The starting design was a 114-residue nanobody directed against a UspA domain protein from Actinomycetota. All structures and outcomes described here were computed rather than measured.

Target sequence: MSIVLGYDESPGAQRALAQAVDIARLLGETLVVVYADEPPSRMGEEFTAHTEALAERGRHALSDATAIAQAAGVSVKVELVSERPAQALLDVADRCDARLIVVGTYGESPLRSAILGSTPHKLLHWSSRPVLCVPPPAQEPG

Starting nanobody, numbered sequentially rather than by an antibody scheme: QVQLVESGGGLVQAGGSLRLSCAASGSTVSTYNMGWYRQAPGKQRELVAAILTNGSTAYADSVKGRFTLSRDNAKNTVYLQMNSLKPEDTAVYYCNVVGSSGYWGQGTQVTVSS

The nanobody lay against a largely helical surface. In CDR1, N33 hydrogen-bonded to target Q14, and T31 touched target P137. In CDR2, L52, T53 and N54 met target R15 and A18, while A50, L52, A58 and framework L47 covered target A67, I68 and A71. CDR3 reached target Q14, H60, D64 and I68, and framework Y37 hydrogen-bonded to target D64. Each mutant was built on, and compared with, the best design so far, called the reference.

## Mutant 1: V98G

V98, in CDR3, rested against target D64 and I68 and hydrogen-bonded through its backbone to target Q14. With V98G, the binder was expected to bind much more tightly, and this mutant became the reference. G98 kept the backbone bond. Binder Y37 and G99 lost their bonds to target D64, and A50 left target I68, but L52 reached target V21 and Y59 formed a backbone bond with target A71. Removing the valine probably let CDR2 settle closer.

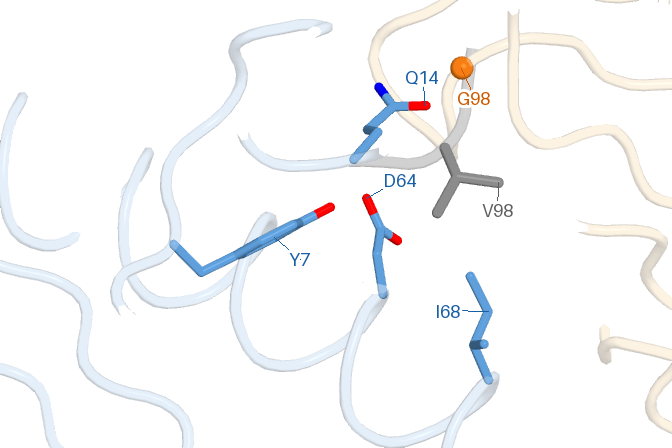
V98G near target Q14, D64 and I68, with the old side chain gray, the new one orange and target residues blue. Throughout, dashed lines are the polar contacts of just the one model drawn; only those that persist from model to model count as bonds in the text.

## Mutant 2: L52I

L52, in CDR2, filled a hydrophobic patch formed by target A18, V21 and I68. Given L52I, the binder was predicted to bind the target far worse. No reliable placement was found. Isoleucine branches nearer the backbone than leucine, so the patch may select for shape as well as hydrophobicity.

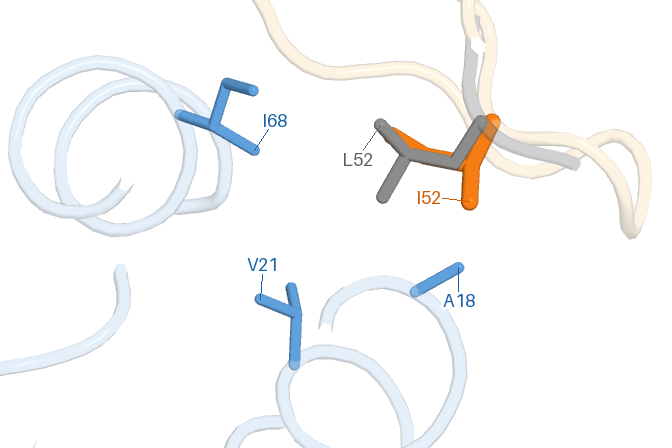
L52I laid onto the reference pose, with target A18, V21 and I68.

## Mutant 3: A58L

A58, in CDR2, sat against target A71 and A72. After A58L, the binder showed a large predicted loss in affinity relative to the reference. It adopted a different pose, with L58 on target A67, I68 and A71. The larger side chain probably did not fit where the methyl group had been.

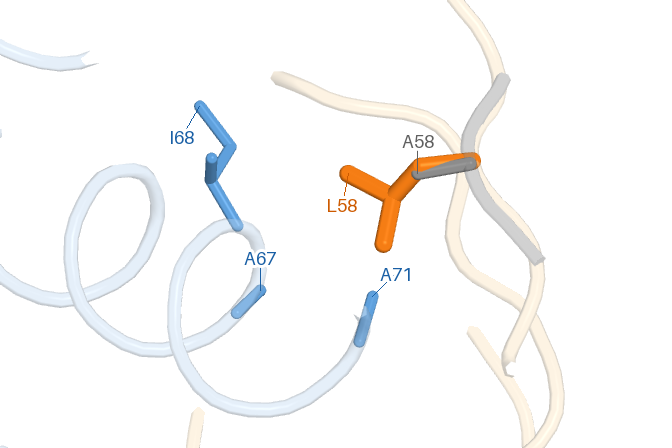
A58L with target A67, I68 and A71, the old binder laid onto the new pose.

## Mutant 4: A58W and G99L

A58 lay on target A71 and A72, while G99 in CDR3 only grazed target Q14 and D64. Modeling suggested that, upon A58W and G99L, the binder lost much of its affinity. Its position became uncertain. Crowding at position 58 would agree with A58L, although G99L may also have contributed.

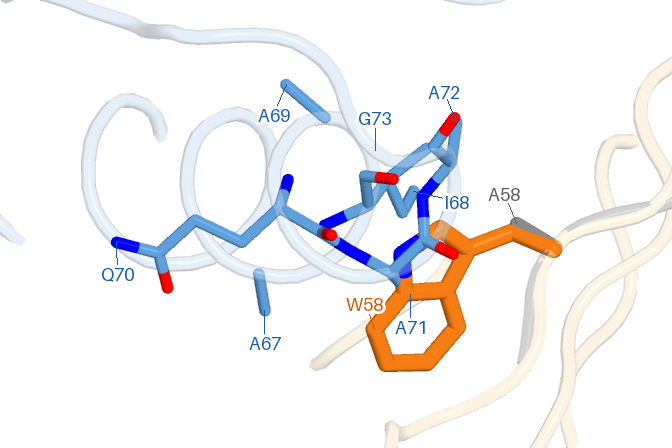
A58W laid onto the reference pose, with target A67 through G73.

## Mutant 5: N33Y and T57A

N33 touched target Q14 and hydrogen-bonded to its backbone, and the backbone of T57, in CDR2, bonded to target R25. With N33Y and T57A, the binder was expected to bind less tightly. Y33 lay against target Q14 and I68, bonding to Q14 through its own backbone, while A57 made no lasting contact. Binder L52 left target V21, and N54 and Y59 lost their bonds to target A18 and A71. The ring may have displaced CDR2, but the changes were not separated.

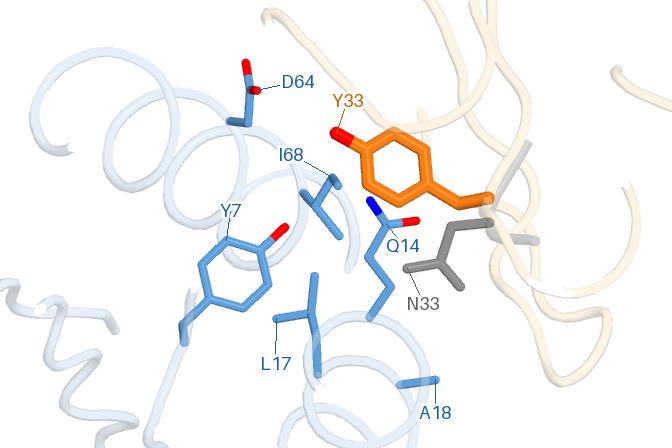
N33Y with target Q14, L17, A18 and I68.

## Mutant 6: G98L

G98 met target Q14 through a backbone hydrogen bond. Given G98L, the binder was predicted to bind the target far worse. The complex could not be modelled with confidence. As with the original valine, there was probably too little room for a branched side chain.

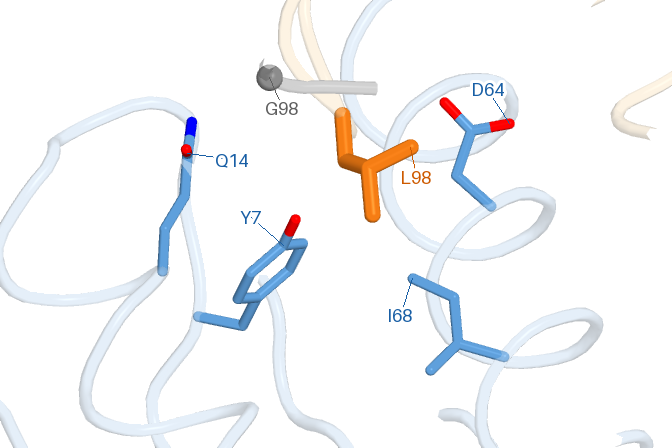
G98L with target Y7, Q14, D64 and I68.

## Mutant 7: S30N and G99A

S30, in CDR1, had no persistent target contact, and G99 skimmed target Q14 and D64. After S30N and G99A, the binder showed a predicted gain in affinity, and both changes entered the reference. N30 also lacked steady contact, whereas A99 rested on target D64 and binder S101 reached target E9. The added methyl group may have filled a small gap, although neither change was tested alone.

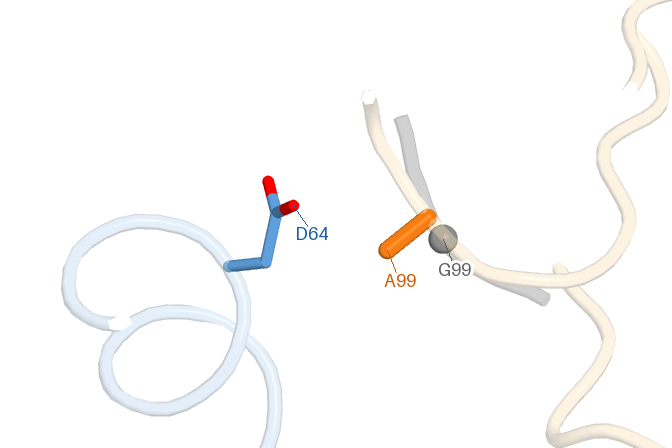
G99A beside target D64.

## Mutant 8: N54S

N54, in CDR2, touched target A18 and hydrogen-bonded to its backbone and to target D22. Modeling suggested that, upon N54S, the binder gained affinity, and this mutant became the reference. S54 kept only the bond to D22, and binder L52 lost contact with target I68. A short hydroxyl side chain may suit that carboxylate better, but the contacts alone did not explain the gain.

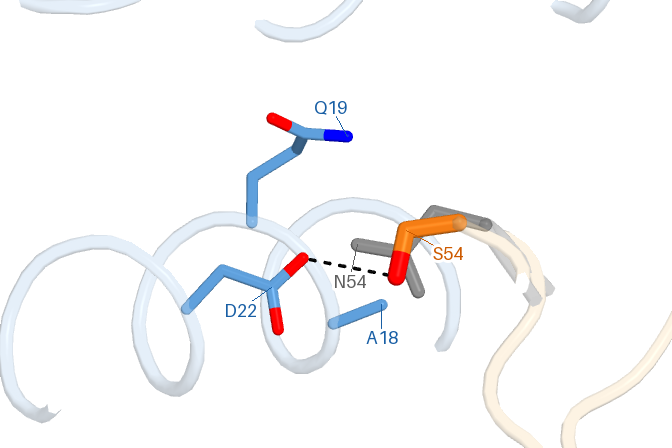
N54S with target A18, Q19 and D22.

## Mutant 9: L52G

L52 now rested on target A18 and V21. With L52G, the binder was expected to bind much less tightly. No dependable binding mode emerged, probably because glycine left the hydrophobic patch unfilled.

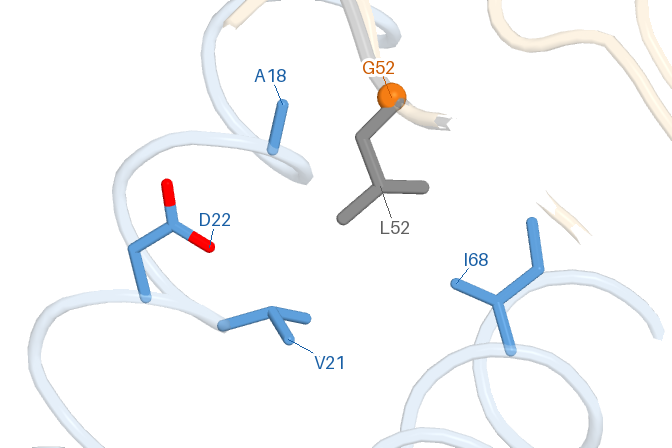
L52G laid onto the reference pose, with target A18, V21, D22 and I68.

## Mutant 10: T57I and S100K

T57 brushed target R25, while S100, in CDR3, hydrogen-bonded to target D64 through both backbone and side chain. Given T57I and S100K, the binder was predicted to bind the target worse. I57 remained peripheral, and K100 only grazed target E9, H60, S63 and D64, forming no salt bridge. Binder N33 lost a bond to target Q14, although G98 gained one and L52 regained target I68. Losing the serine's bonds was a plausible cause, though it was not isolated.

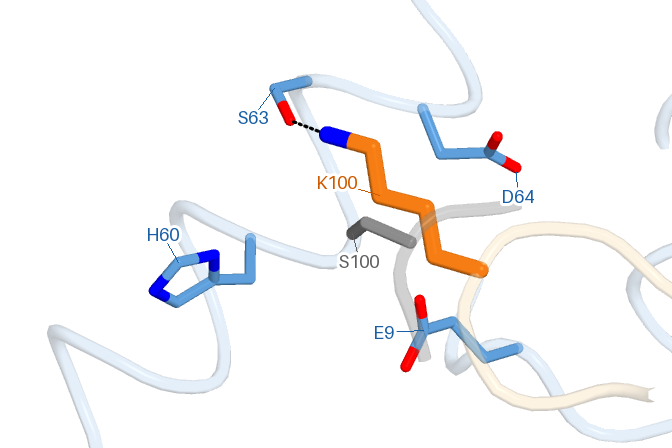
S100K with target E9, H60, S63 and D64.

## Mutant 11: L52R

L52 covered target A18 and V21, close to the acidic target residue D22. After L52R, the binder showed a large predicted loss in affinity. It could not be placed reliably. A long, charged side chain presumably suited the nonpolar patch poorly, despite the acid nearby.

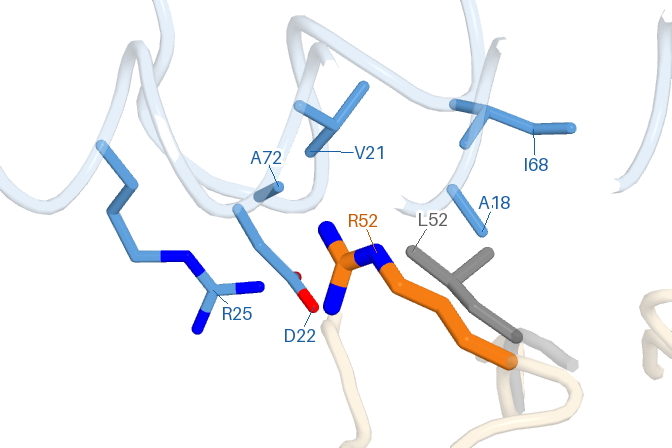
L52R laid onto the reference pose, with target A18, V21, D22 and R25.

## Mutant 12: T57D

T57 made only glancing contact with target R25. Modeling suggested that, upon T57D, the binder roughly retained its affinity, and the reference stayed as it was. D57 likewise just skimmed R25, apparently too far away to benefit from the opposite charge.

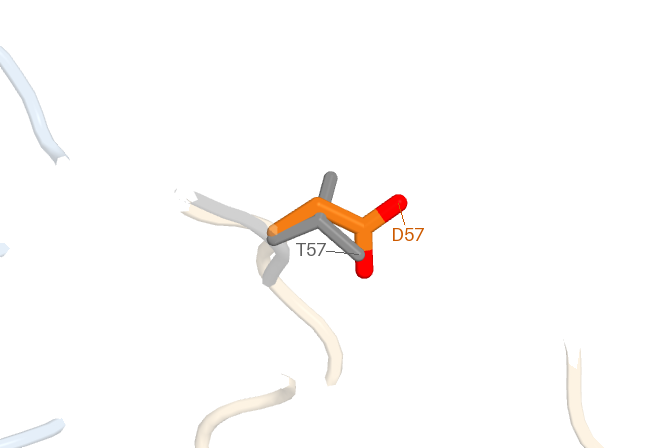
T57D, with no target residue close enough to be drawn.

## Mutant 13: N33L

N33 hydrogen-bonded to both the backbone and the side chain of target Q14. With N33L, the binder was expected to bind much less tightly. L33 only brushed target Q14, L17 and I68. Binder Y32 reached target P137, but L52 left target A18 and S56 lost its bond to target D22. Leucine is close to asparagine in size but cannot form its hydrogen bonds, which probably helped hold the binder in place.

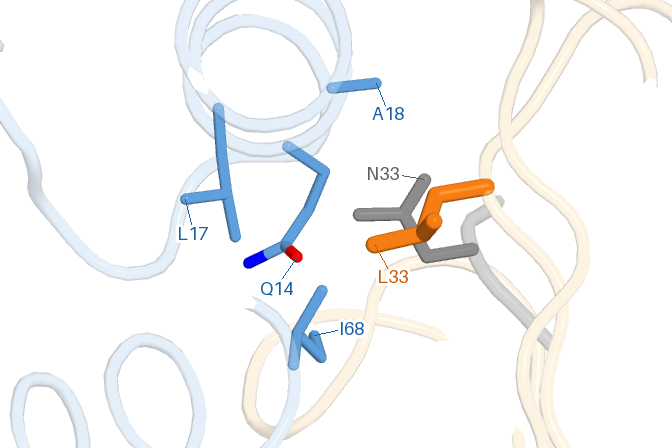
N33L with target Q14, L17, A18 and I68.

## Mutant 14: N33H

The same amide, bonded to target Q14, was next exchanged for an imidazole ring. Given N33H, the binder was predicted to bind the target worse. H33 leaned on target Q14 and I68 without hydrogen bonding, although binder G98 gained a backbone bond to Q14. Polarity alone seemed insufficient without the geometry of asparagine.

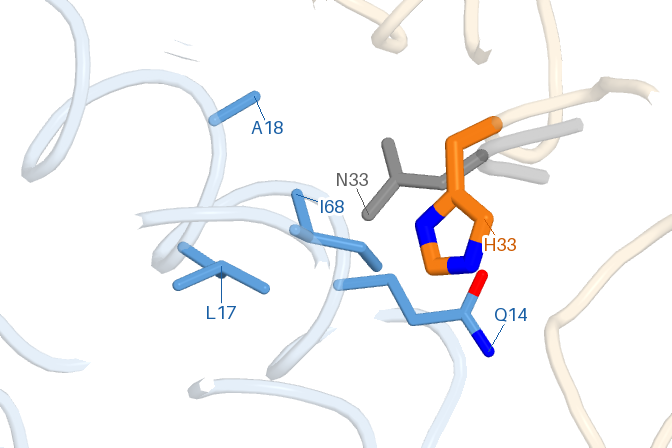
N33H with target Q14, L17, A18 and I68.

## Mutant 15: S54Y and T57V

S54 hydrogen-bonded to target D22, and T57 lay at the fringe of target R25. After S54Y and T57V, the binder showed a large predicted loss in affinity. Y54 rested on target A18 and Q19 without bonding to D22, V57 had no stable contact, and binder L52 regained target I68. The missing polar bond may have outweighed the new packing, though T57V could have contributed.

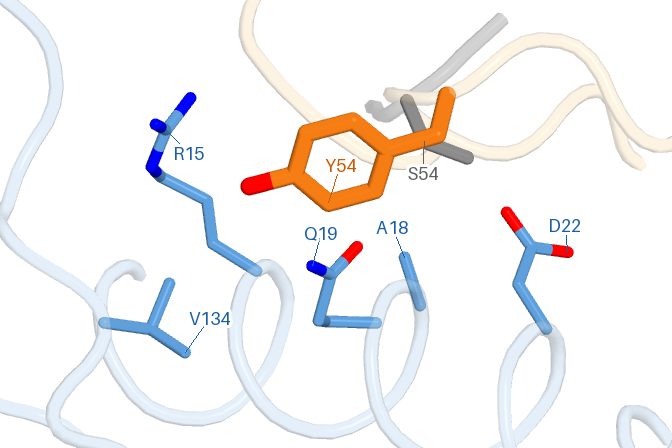
S54Y with target R15, A18, Q19 and D22.

## Mutant 16: G98E and S100E

G98 lightly touched target Q14, and S100 hydrogen-bonded to target D64. Modeling suggested that, upon G98E and S100E, the binder lost much of its affinity. Its placement was unresolved. Either glutamate could have been repelled by D64, and E98 would also have added bulk to an apparently tight space.

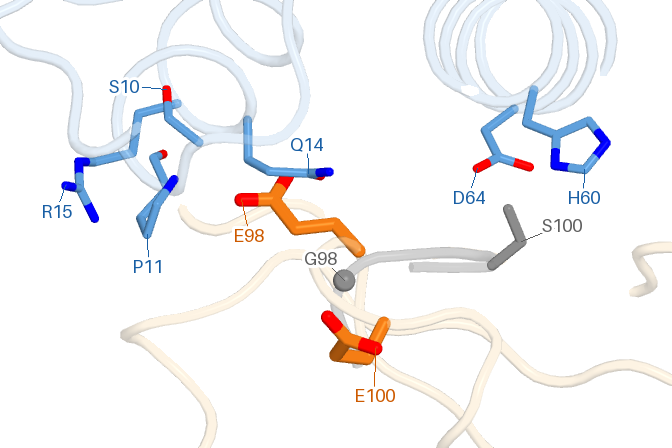
G98E and S100E laid onto the reference pose, with target Q14, R15, H60 and D64.

## Mutant 17: G98A

G98 had only slight contact with target Q14. With G98A, the binder was expected to bind about as tightly, and the change was not kept. The backbone of A98 bonded to Q14. Binder Y37 and the A99 backbone gained bonds to target D64, while A99's packing and S100's side-chain bond there were lost, as was Y59's bond to target A71. A methyl group seemed to fit, with gains and losses roughly balancing.

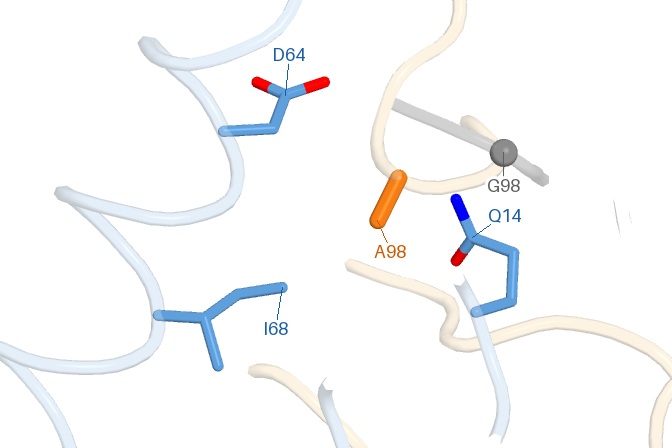
G98A with target Q14, D64 and I68.

## The resulting design

The best design was mutant 8, carrying S30N, N54S, V98G and G99A. It had a confidently modelled interface and was predicted to bind far better than the starting nanobody.

Final sequence: QVQLVESGGGLVQAGGSLRLSCAASGSTVNTYNMGWYRQAPGKQRELVAAILTSGSTAYADSVKGRFTLSRDNAKNTVYLQMNSLKPEDTAVYYCNVGASSGYWGQGTQVTVSS

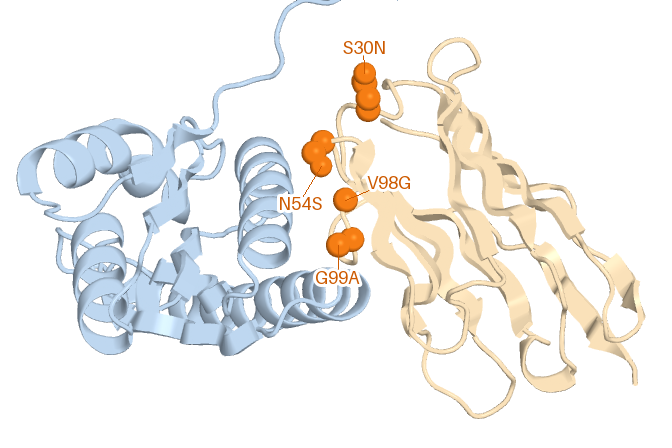
The final complex, with the target pale blue, the binder pale orange and side chains that differ from the start as orange spheres.

The predictions favored a close fit built from small side chains and a few specific anchors. They preferred asparagine at binder position 33, bonded to target Q14, and leucine at 52, on target A18 and V21. Serines at 54 and 56 met target D22, and another at 100 met target D64. Binder L47 covered target A67 and I68, and the Y59 backbone bonded to target A71. Small residues were favored where the surfaces came close: alanine at 58, against target A71 and A72, and glycine or alanine at 98. Alanine at 99 probably helped as well, while position 57 tolerated aspartate without benefit.

The predictions argued against bulk at binder positions 58 and 98 and against replacing N33 or L52, even with similar residues. Less certainly, because those changes came in pairs, they disfavored an aromatic ring at 54 and long, charged side chains in CDR3 near target D64.